Mutating a minibinder against a Klenkia terrae protein

The target was an unannotated protein from Klenkia terrae.

Target sequence: MPAEPVTTEQDCPYLDTAFVEDTVGQQTPTVTTTGIPGGPPPGCTFAKPNGEPALTVEITQAADGVAARTAAVERVAGIGGTAVTDIADGGGIAVGTSQTVLAVADGTLVVVVTVNQESSLQAREITQTVVAAV

Starting binder sequence: MSKELTEKEKELIRRAYELYREDRKKLYDFDDFIDLLKEKGFDVDEISDALKRKFGDEGVDAGVEYFYKEFGFLKRPMDNFMQALMQYYRSR

Predicted structure:
């Protein structure tokens, strides 16, 4: 049986919704997780009342730590990313006018955080919280 | 010097920021905050124009640092404040 990702409306297992709402400054009443049961921690999407995502977290498993660090840096390289060296095993961040993407390696995991705003502060605080919990 | 904030602009921003600090947890989104500012008599165009003039090229992160260093505004609420005003600026 091929393993298929499952999307479920439920609380994110590693981020409190109240913390997310306080950090992004907007209510996110709809939370969904997407993942393979028994696999790495699922991704989480925190959506505003209008259905648009305010925050998306993606977690994937790399073959090893070198692959994870490479993937994190490359995730933002094409969108003007700069280095992040002070969160987990490092990666990159790209701050745009409509979104900010922060990707880091945490051991063999690749954690990618996307906020829908021009804010390195939000992206950093959320990423640090995710890394501490997974 | 046309980019620099005037003393009037600084005071308007400070008053708007303090209102945000007091009420932010009661607001659904940034549009609610803009509506609250208008209800309280703020000229939101004047505030958003000033912020765009000073920080449009430097970005929101620079604005958050500026107000923290110059006036002691807390960074997280100031970040949300800036996001709301820049969203307003872009939408009008």
């Amino acid at each position: 049986m091929p393993a298929e990702p499952v999307t479920t409306e439920q609380d994110c297992p590693y981020l409190d919704t109240a913390f997310v709402e306080d950090t992004v400054g907007q209510q996110t009443p709809t939370v969904t997780t997407t993942g393979i049961p028994g696999g790495p921690p699922p991704g989480c999407t925190f959506a505003k009342p209008n259905g648009e995502p305010a925050l998306t977290v993606e977690i994937t498993q790399a073959a090893d730590g070198v692959a994870a660090r490479t993937a994190a840096v490359e995730r933002v390289a094409g969108i003007g990313g700069t280095a992040v060296t002070d969160i987990a095993d490092g990666g990159g961040i790209a701050v745009g006018t409509s979104q900010t993407v922060l990707a880091v390696a945490d051991g063999t995991l690749v954690v990618v955080v996307t906020v829908n705003q021009e804010s390195s502060l939000q992206a950093r605080e959320i990423t640090q919280t995710v890394v501490a919990a997974v | 010097m046309s980019k620099e904030l005037t003393e009037k602009e600084k005071e308007l921003i400070r008053r708007a920021y303090e209102l945000y600090r007091e009420d932010r947890k009661k607001l659904y989104d940034f549009d609610d905050f803009i509506d609250l500012l208008k209800e309280k008599g703020f000229d939101v165009d004047e505030i958003s124009d000033a912020l765009k003039r000073k920080f449009g090229d430097e970005g929101v992160d620079a604005g958050v640092e500026y107000f923290y260093k110059e006036f002691g505004f807390l960074k997280r609420p100031m970040d949300n404040f800036m996001q709301a005003l820049m969203q307003y600026y872009r939408s009008r």

All structures and binding effects described here were predicted by computation, and none was measured.

Round 1. The binder mutation p.Arg24Tyr replaced a helix 1 arginine that formed a salt bridge with target Asp22 and hydrogen-bonded to its backbone. Predicted binding was reduced, so the starting design remained the baseline. Tyrosine only grazed the aspartate, and losing the positive charge probably explained the cost.

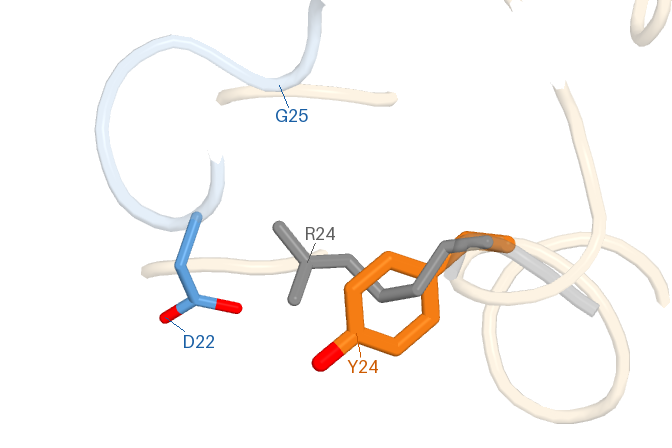
Binder p.Arg24Tyr, with the old side chain gray, the new one orange, and target Asp22 and Gly25 blue. Only one of the repeated predictions is pictured each time, with dashes for its possible hydrogen bonds; the text follows the consensus of the predictions, so the two can differ.

Round 2. In p.Tyr28Phe + p.Gln83Glu, the loop tyrosine had lain against target Gln27, bonded backbone to backbone, while the helix 5 glutamine had touched target Gln117 and hydrogen-bonded to the Glu118 backbone. The pair was expected to hurt and was dropped. Those contacts survived, but binder Lys25 lost its salt bridge to target Asp22. A new negative charge against target Glu118 may also have been unfavorable.

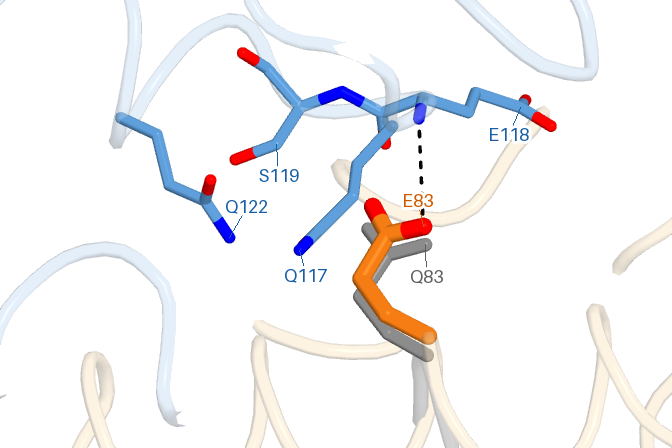
Binder p.Gln83Glu with target Gln117, Glu118, Ser119 and Gln122.

Round 3. With p.Tyr28Pro, the same tyrosine beside target Gln27 changed alone. Predicted binding was essentially unchanged, and the baseline stood. Proline preserved both the packing and the backbone hydrogen bond, suggesting that neither needed an aromatic ring.

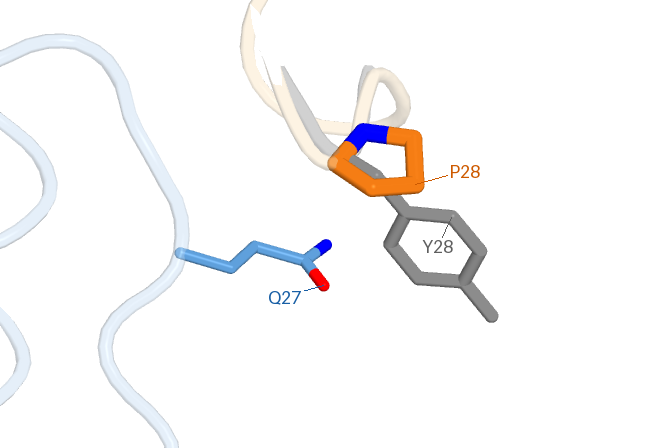
Binder p.Tyr28Pro beside target Gln27.

Round 4. In helix 2, p.Phe30His replaced a ring that rested on target Gly25, Gln26 and Gln117. The mutation was predicted to improve binding and entered the baseline. Histidine stayed against target Gln26 and hydrogen-bonded to Gln117. A ring with polar nitrogens plausibly suited these glutamines better than a purely hydrophobic one.

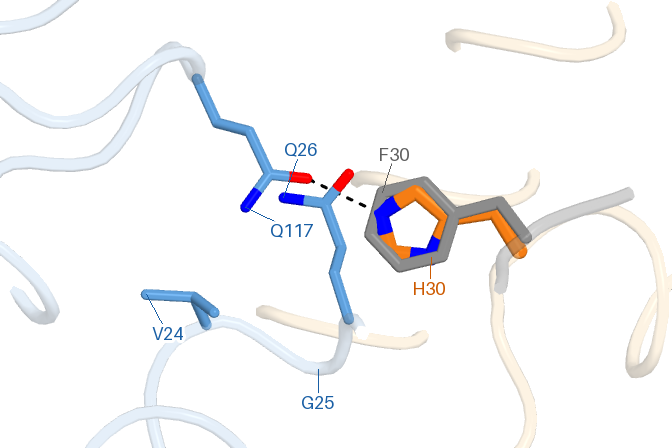
Binder p.Phe30His with target Val24, Gly25, Gln26 and Gln117.

Round 5. The mutation p.Gln83Gly removed the side chain that reached target Gln117 and the Glu118 backbone. It was expected to reduce affinity and was discarded. Glycine scarcely reached target Gln117, and binder Lys75 left target Leu121, although binder Arg90 gained a bond to the target's Thr97 backbone. The missing amide and glycine's poor helix-forming tendency were both plausible causes.

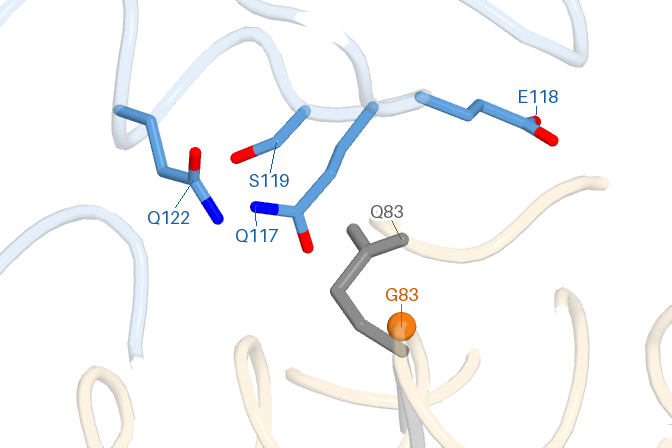
Binder p.Gln83Gly with target Gln117, Glu118, Ser119 and Gln122.

Round 6. Next, p.Val64Ala + p.Asp79Phe changed a helix 4 valine that brushed target Leu121 and a helix 5 aspartate that hydrogen-bonded to target Ser119 and Gln122. Predicted binding was greatly reduced, leaving the baseline in place. No reliable bound arrangement emerged. A bulky nonpolar ring may have fitted the polar site badly, but its effect was not isolated.

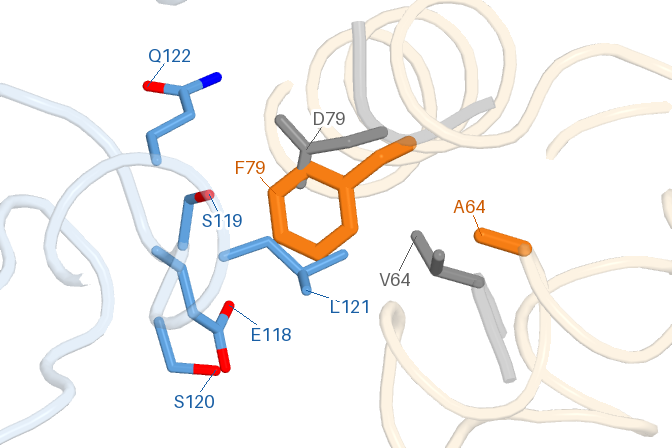
Binder p.Val64Ala + p.Asp79Phe with target Glu118 through Gln122.

Round 7. The pair p.Asp79Ile + p.Gln83Lys replaced helix 5 residues that hydrogen-bonded to target Ser119, Gln122 and the Glu118 backbone. It was predicted to impair binding severely and was set aside. The binder could not be placed with confidence, so contacts offered no explanation. Neither new side chain could accept a hydrogen bond, which may have mattered.

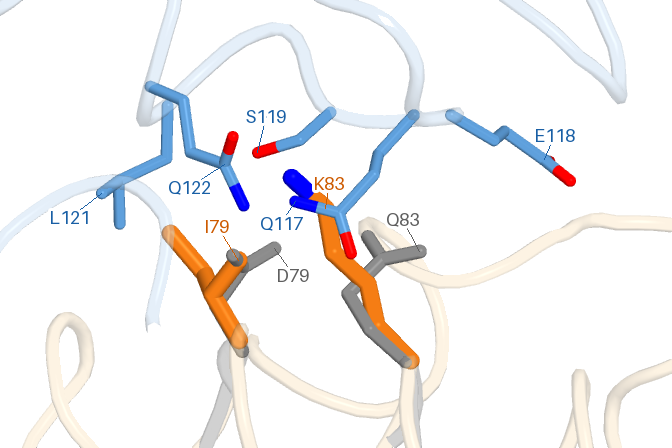
Binder p.Asp79Ile + p.Gln83Lys, overlaid on the earlier pose, with target Gln117, Glu118, Ser119 and Gln122.

Round 8. Before p.Tyr28Phe + p.Lys75Arg, the tyrosine had no consistent contact in the current baseline, and the helix 5 lysine leaned on target Leu121. These mutations were expected to hurt and were not kept. Phenylalanine touched target Gln27 and Pro49, bonding backbone to backbone with the former, and arginine stayed on Leu121. Binder Lys25 lost its salt bridge, but the contacts gave no clear explanation.

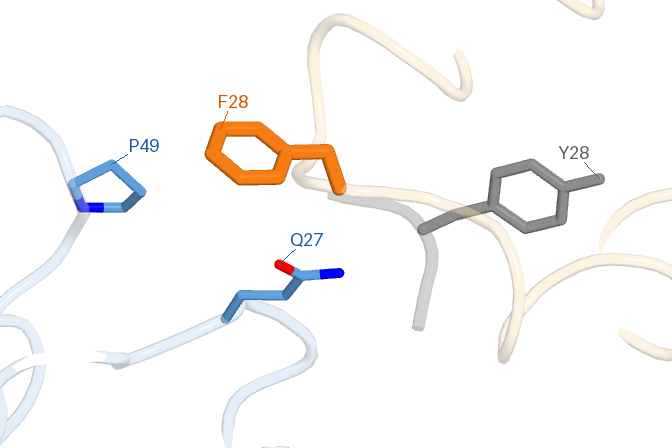
Binder p.Tyr28Phe with target Gln27 and Pro49.

Round 9. In the loop, p.Leu27Met + p.Asp29Leu changed residues that only skimmed target Gln27 and Gly25, respectively. The combination was expected to reduce affinity sharply, and the baseline held. Methionine settled against target Asp22 and leucine along Gly25 to Gln27. Despite new hydrogen bonds elsewhere, binder Arg24 lost its hold on target Asp22, which likely outweighed the added packing.

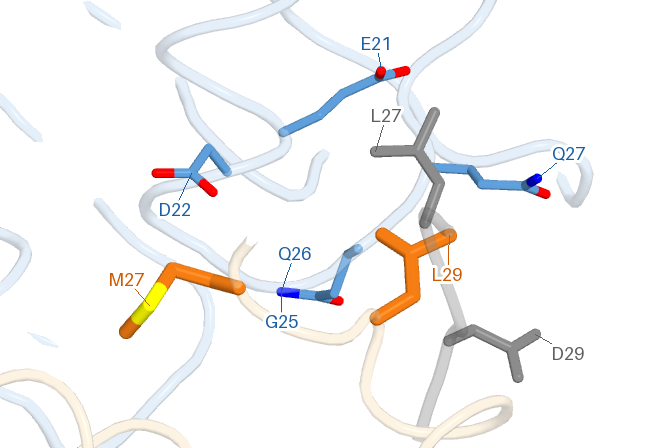
Binder p.Leu27Met + p.Asp29Leu with target Asp22, Gly25, Gln26 and Gln27.

Round 10. Both arginines in p.Arg24Tyr + p.Arg76Lys had formed salt bridges with target Asp22; the latter, in helix 5, also paired with target Glu125 and touched Thr23. Predicted binding was much reduced, and the pair was dropped. Lysine retained only the Asp22 bridge, tyrosine made glancing contact, and binder Lys25 and Lys75 lost their partners. Weaker pairing with the target's acids was the probable cause.

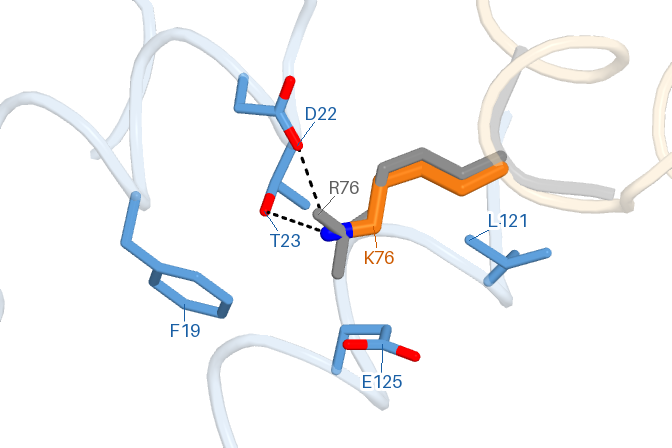
Binder p.Arg76Lys with target Asp22, Thr23 and Glu125.

Round 11. The mutations p.Tyr28Pro + p.Val60Ile replaced the loop tyrosine, still without a stable partner, and a helix 4 valine that met target Glu118 through packing and a backbone hydrogen bond. Together they were expected to help, and both joined the baseline. Isoleucine kept valine's contacts, and proline packed and backbone-bonded with target Gln27, though binder Lys25 lost its bridge. Proline may have stiffened the loop, but it had been neutral alone, so credit remained uncertain.

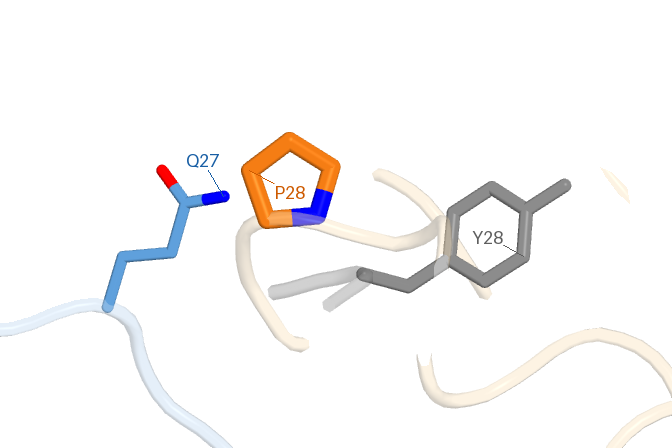
Binder p.Tyr28Pro with target Gln27.

Round 12. In p.Asp61Glu + p.Arg76Tyr, the helix 4 aspartate had bonded to the side chain and backbone of target Ser120, while the arginine had bridged target Asp22 and Glu125. This variant was predicted to impair binding greatly and was discarded. Glutamate missed the serine's backbone, and tyrosine hydrogen-bonded to target Glu125 but offered no charge. Salt bridges gained elsewhere apparently could not compensate.

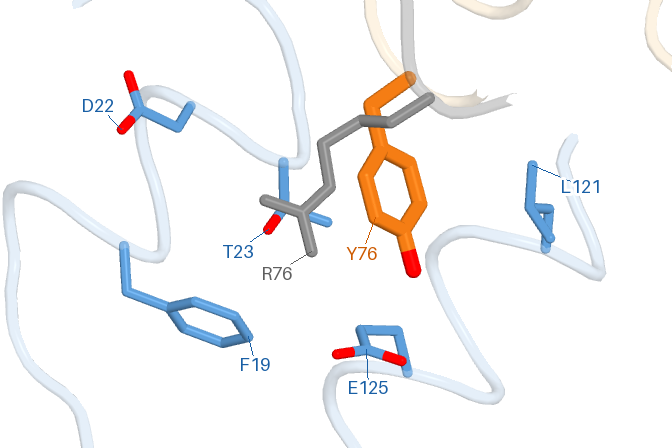
Binder p.Arg76Tyr with target Asp22, Thr23, Leu121 and Glu125.

Round 13. On its own, p.Gln83Glu turned the amide contacting target Gln117 and Glu118 into an acid. It was expected to hurt badly, so glutamine stayed. No dependable complex was obtained. Because the side chains were similar in shape, repulsion from target Glu118 was a reasonable inference.

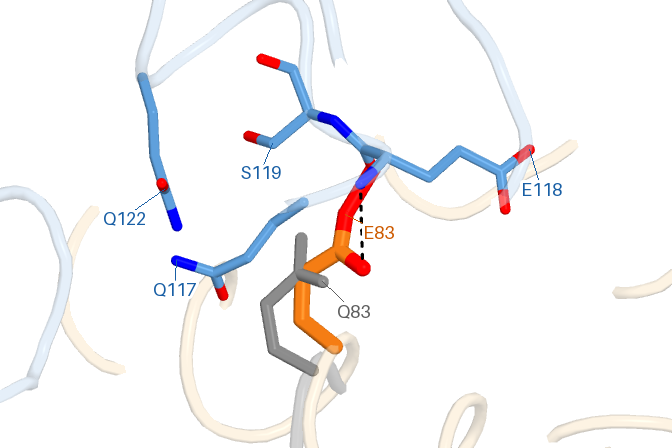
Binder p.Gln83Glu with target Gln117, Glu118, Ser119 and Gln122.

Round 14. The pair p.Ile60Val + p.Asn80Tyr restored valine beside target Glu118 and replaced a helix 5 asparagine resting on target Gly25. Predicted binding was strongly reduced, and neither was kept. The binder's placement became uncertain. Since earlier baselines had accommodated valine, crowding by tyrosine seemed the likelier cause, though it was not tested alone.

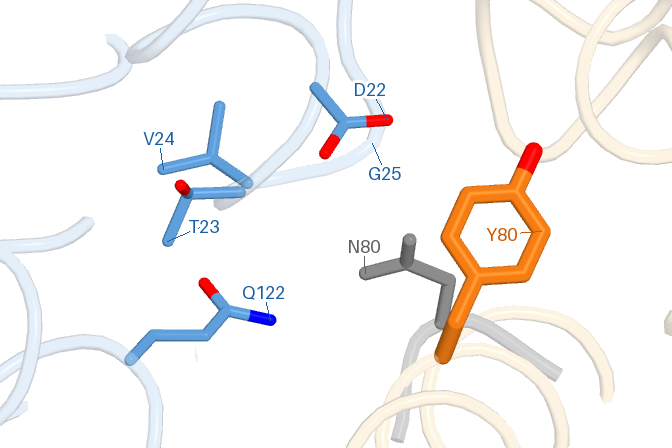
Binder p.Asn80Tyr with target Asp22 through Gly25 and Gln122.

Round 15. With p.Lys69Glu + p.Gln83Asn, a helix 4 position lacking lasting target contact reversed charge, and the amide touching target Gln117 and Glu118 was shortened. The pair was expected to enhance affinity and was carried forward. Asparagine kept glutamine's contacts, while binder Arg90 gained a salt bridge to target Glu118 and a hydrogen bond to the Thr97 backbone. The shorter amide perhaps let helix 5 settle closer, but either mutation could have contributed.

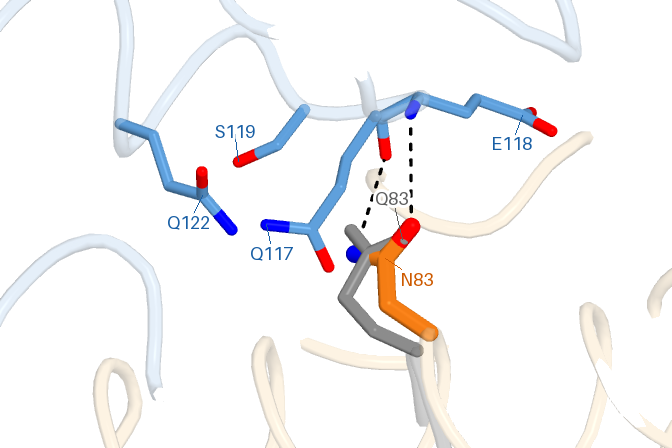
Binder p.Gln83Asn with target Gln117, Glu118, Ser119 and Gln122.

Round 16. The mutations p.Arg24Glu + p.Leu27Gln replaced the arginine paired with target Asp22 and the leucine grazing target Gln27. They were predicted to impair binding markedly, and the baseline stood. Neither new residue held a contact. The charge reversal probably turned attraction to the aspartate into repulsion.

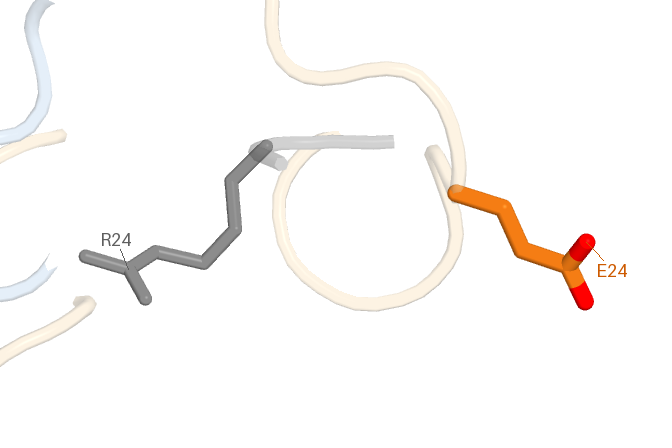
Binder p.Arg24Glu, with the old binder overlaid on the new pose and no target residue drawn.

Round 17. In p.Ile60Val + p.Asp79Ser, the isoleucine had contacted target Glu118, while the aspartate had bonded to target Ser119 and Gln122 and touched Leu121. Predicted binding was improved, and both mutations entered the baseline. Valine preserved isoleucine's contacts, and serine bonded only to target Gln122. Binder Asp29 gained a hydrogen bond to target Gln26, while binder Arg90 lost its salt bridge. Shedding negative charge near an acidic surface may have helped, although serine was not tested alone.

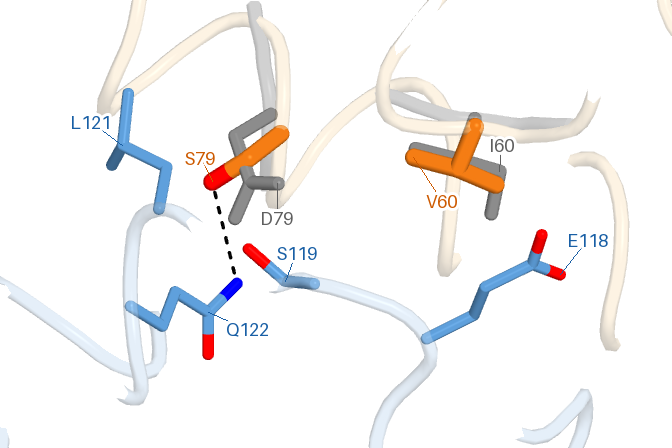
Binder p.Ile60Val + p.Asp79Ser with target Glu118, Ser119, Leu121 and Gln122.

Round 18. The pair p.Leu27Glu + p.Lys75Arg changed the leucine brushing target Gln27 and the lysine lying on target Leu121. It was expected to reduce affinity greatly and was dropped. Without a trustworthy bound structure, the cause remained unclear, though an added acid near target Asp22 was one possibility.

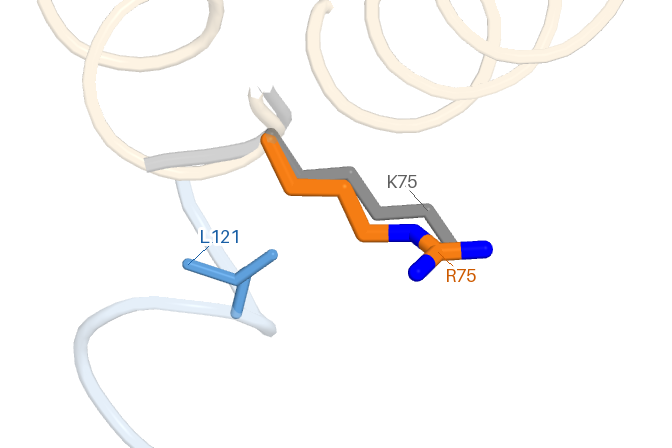
Binder p.Lys75Arg, overlaid on the earlier pose, with target Leu121.

The best design came from round 17 and carried p.Tyr28Pro + p.Phe30His + p.Lys69Glu + p.Asp79Ser + p.Gln83Asn. Its predicted binding was greatly improved over the start, and its interface was modelled with confidence.

Final binder sequence: MSKELTEKEKELIRRAYELYREDRKKLPDHDDFIDLLKEKGFDVDEISDALKRKFGDEGVDAGVEYFYEEFGFLKRPMSNFMNALMQYYRSR

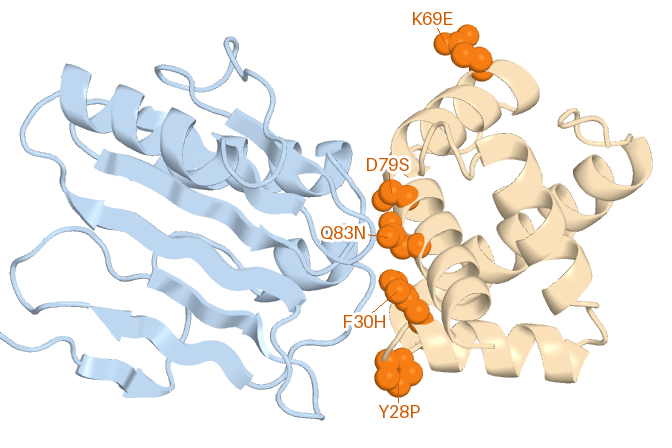
The final complex, with the target pale blue, the binder pale orange and side chains differing from the start as orange spheres.

The predictions favored a binder that met the target's acids with arginines: Arg24 against target Asp22, and Arg76 spanning target Asp22 and Glu125. Elsewhere they favored modestly sized polar side chains, with binder His30 at target Gln117, Asp61 at target Ser120, Ser79 at target Gln122, Asn80 along the target backbone at Thr23 and Gly25, and a neutral amide, Asn83, at target Glu118. Binder Pro28 and Val60 supplied packing and backbone bonds, Lys75 covered target Leu121, Asp29 paired with target Lys48, and Arg90 reached target Thr97.

On the binder, the predictions disfavored losing Arg24 and placing glutamate or glycine at position 83. Less conclusively, because the evidence came from paired mutations, they also argued against replacing Arg76 or Leu27 and against bulky hydrophobic or aromatic side chains at positions 79 and 80.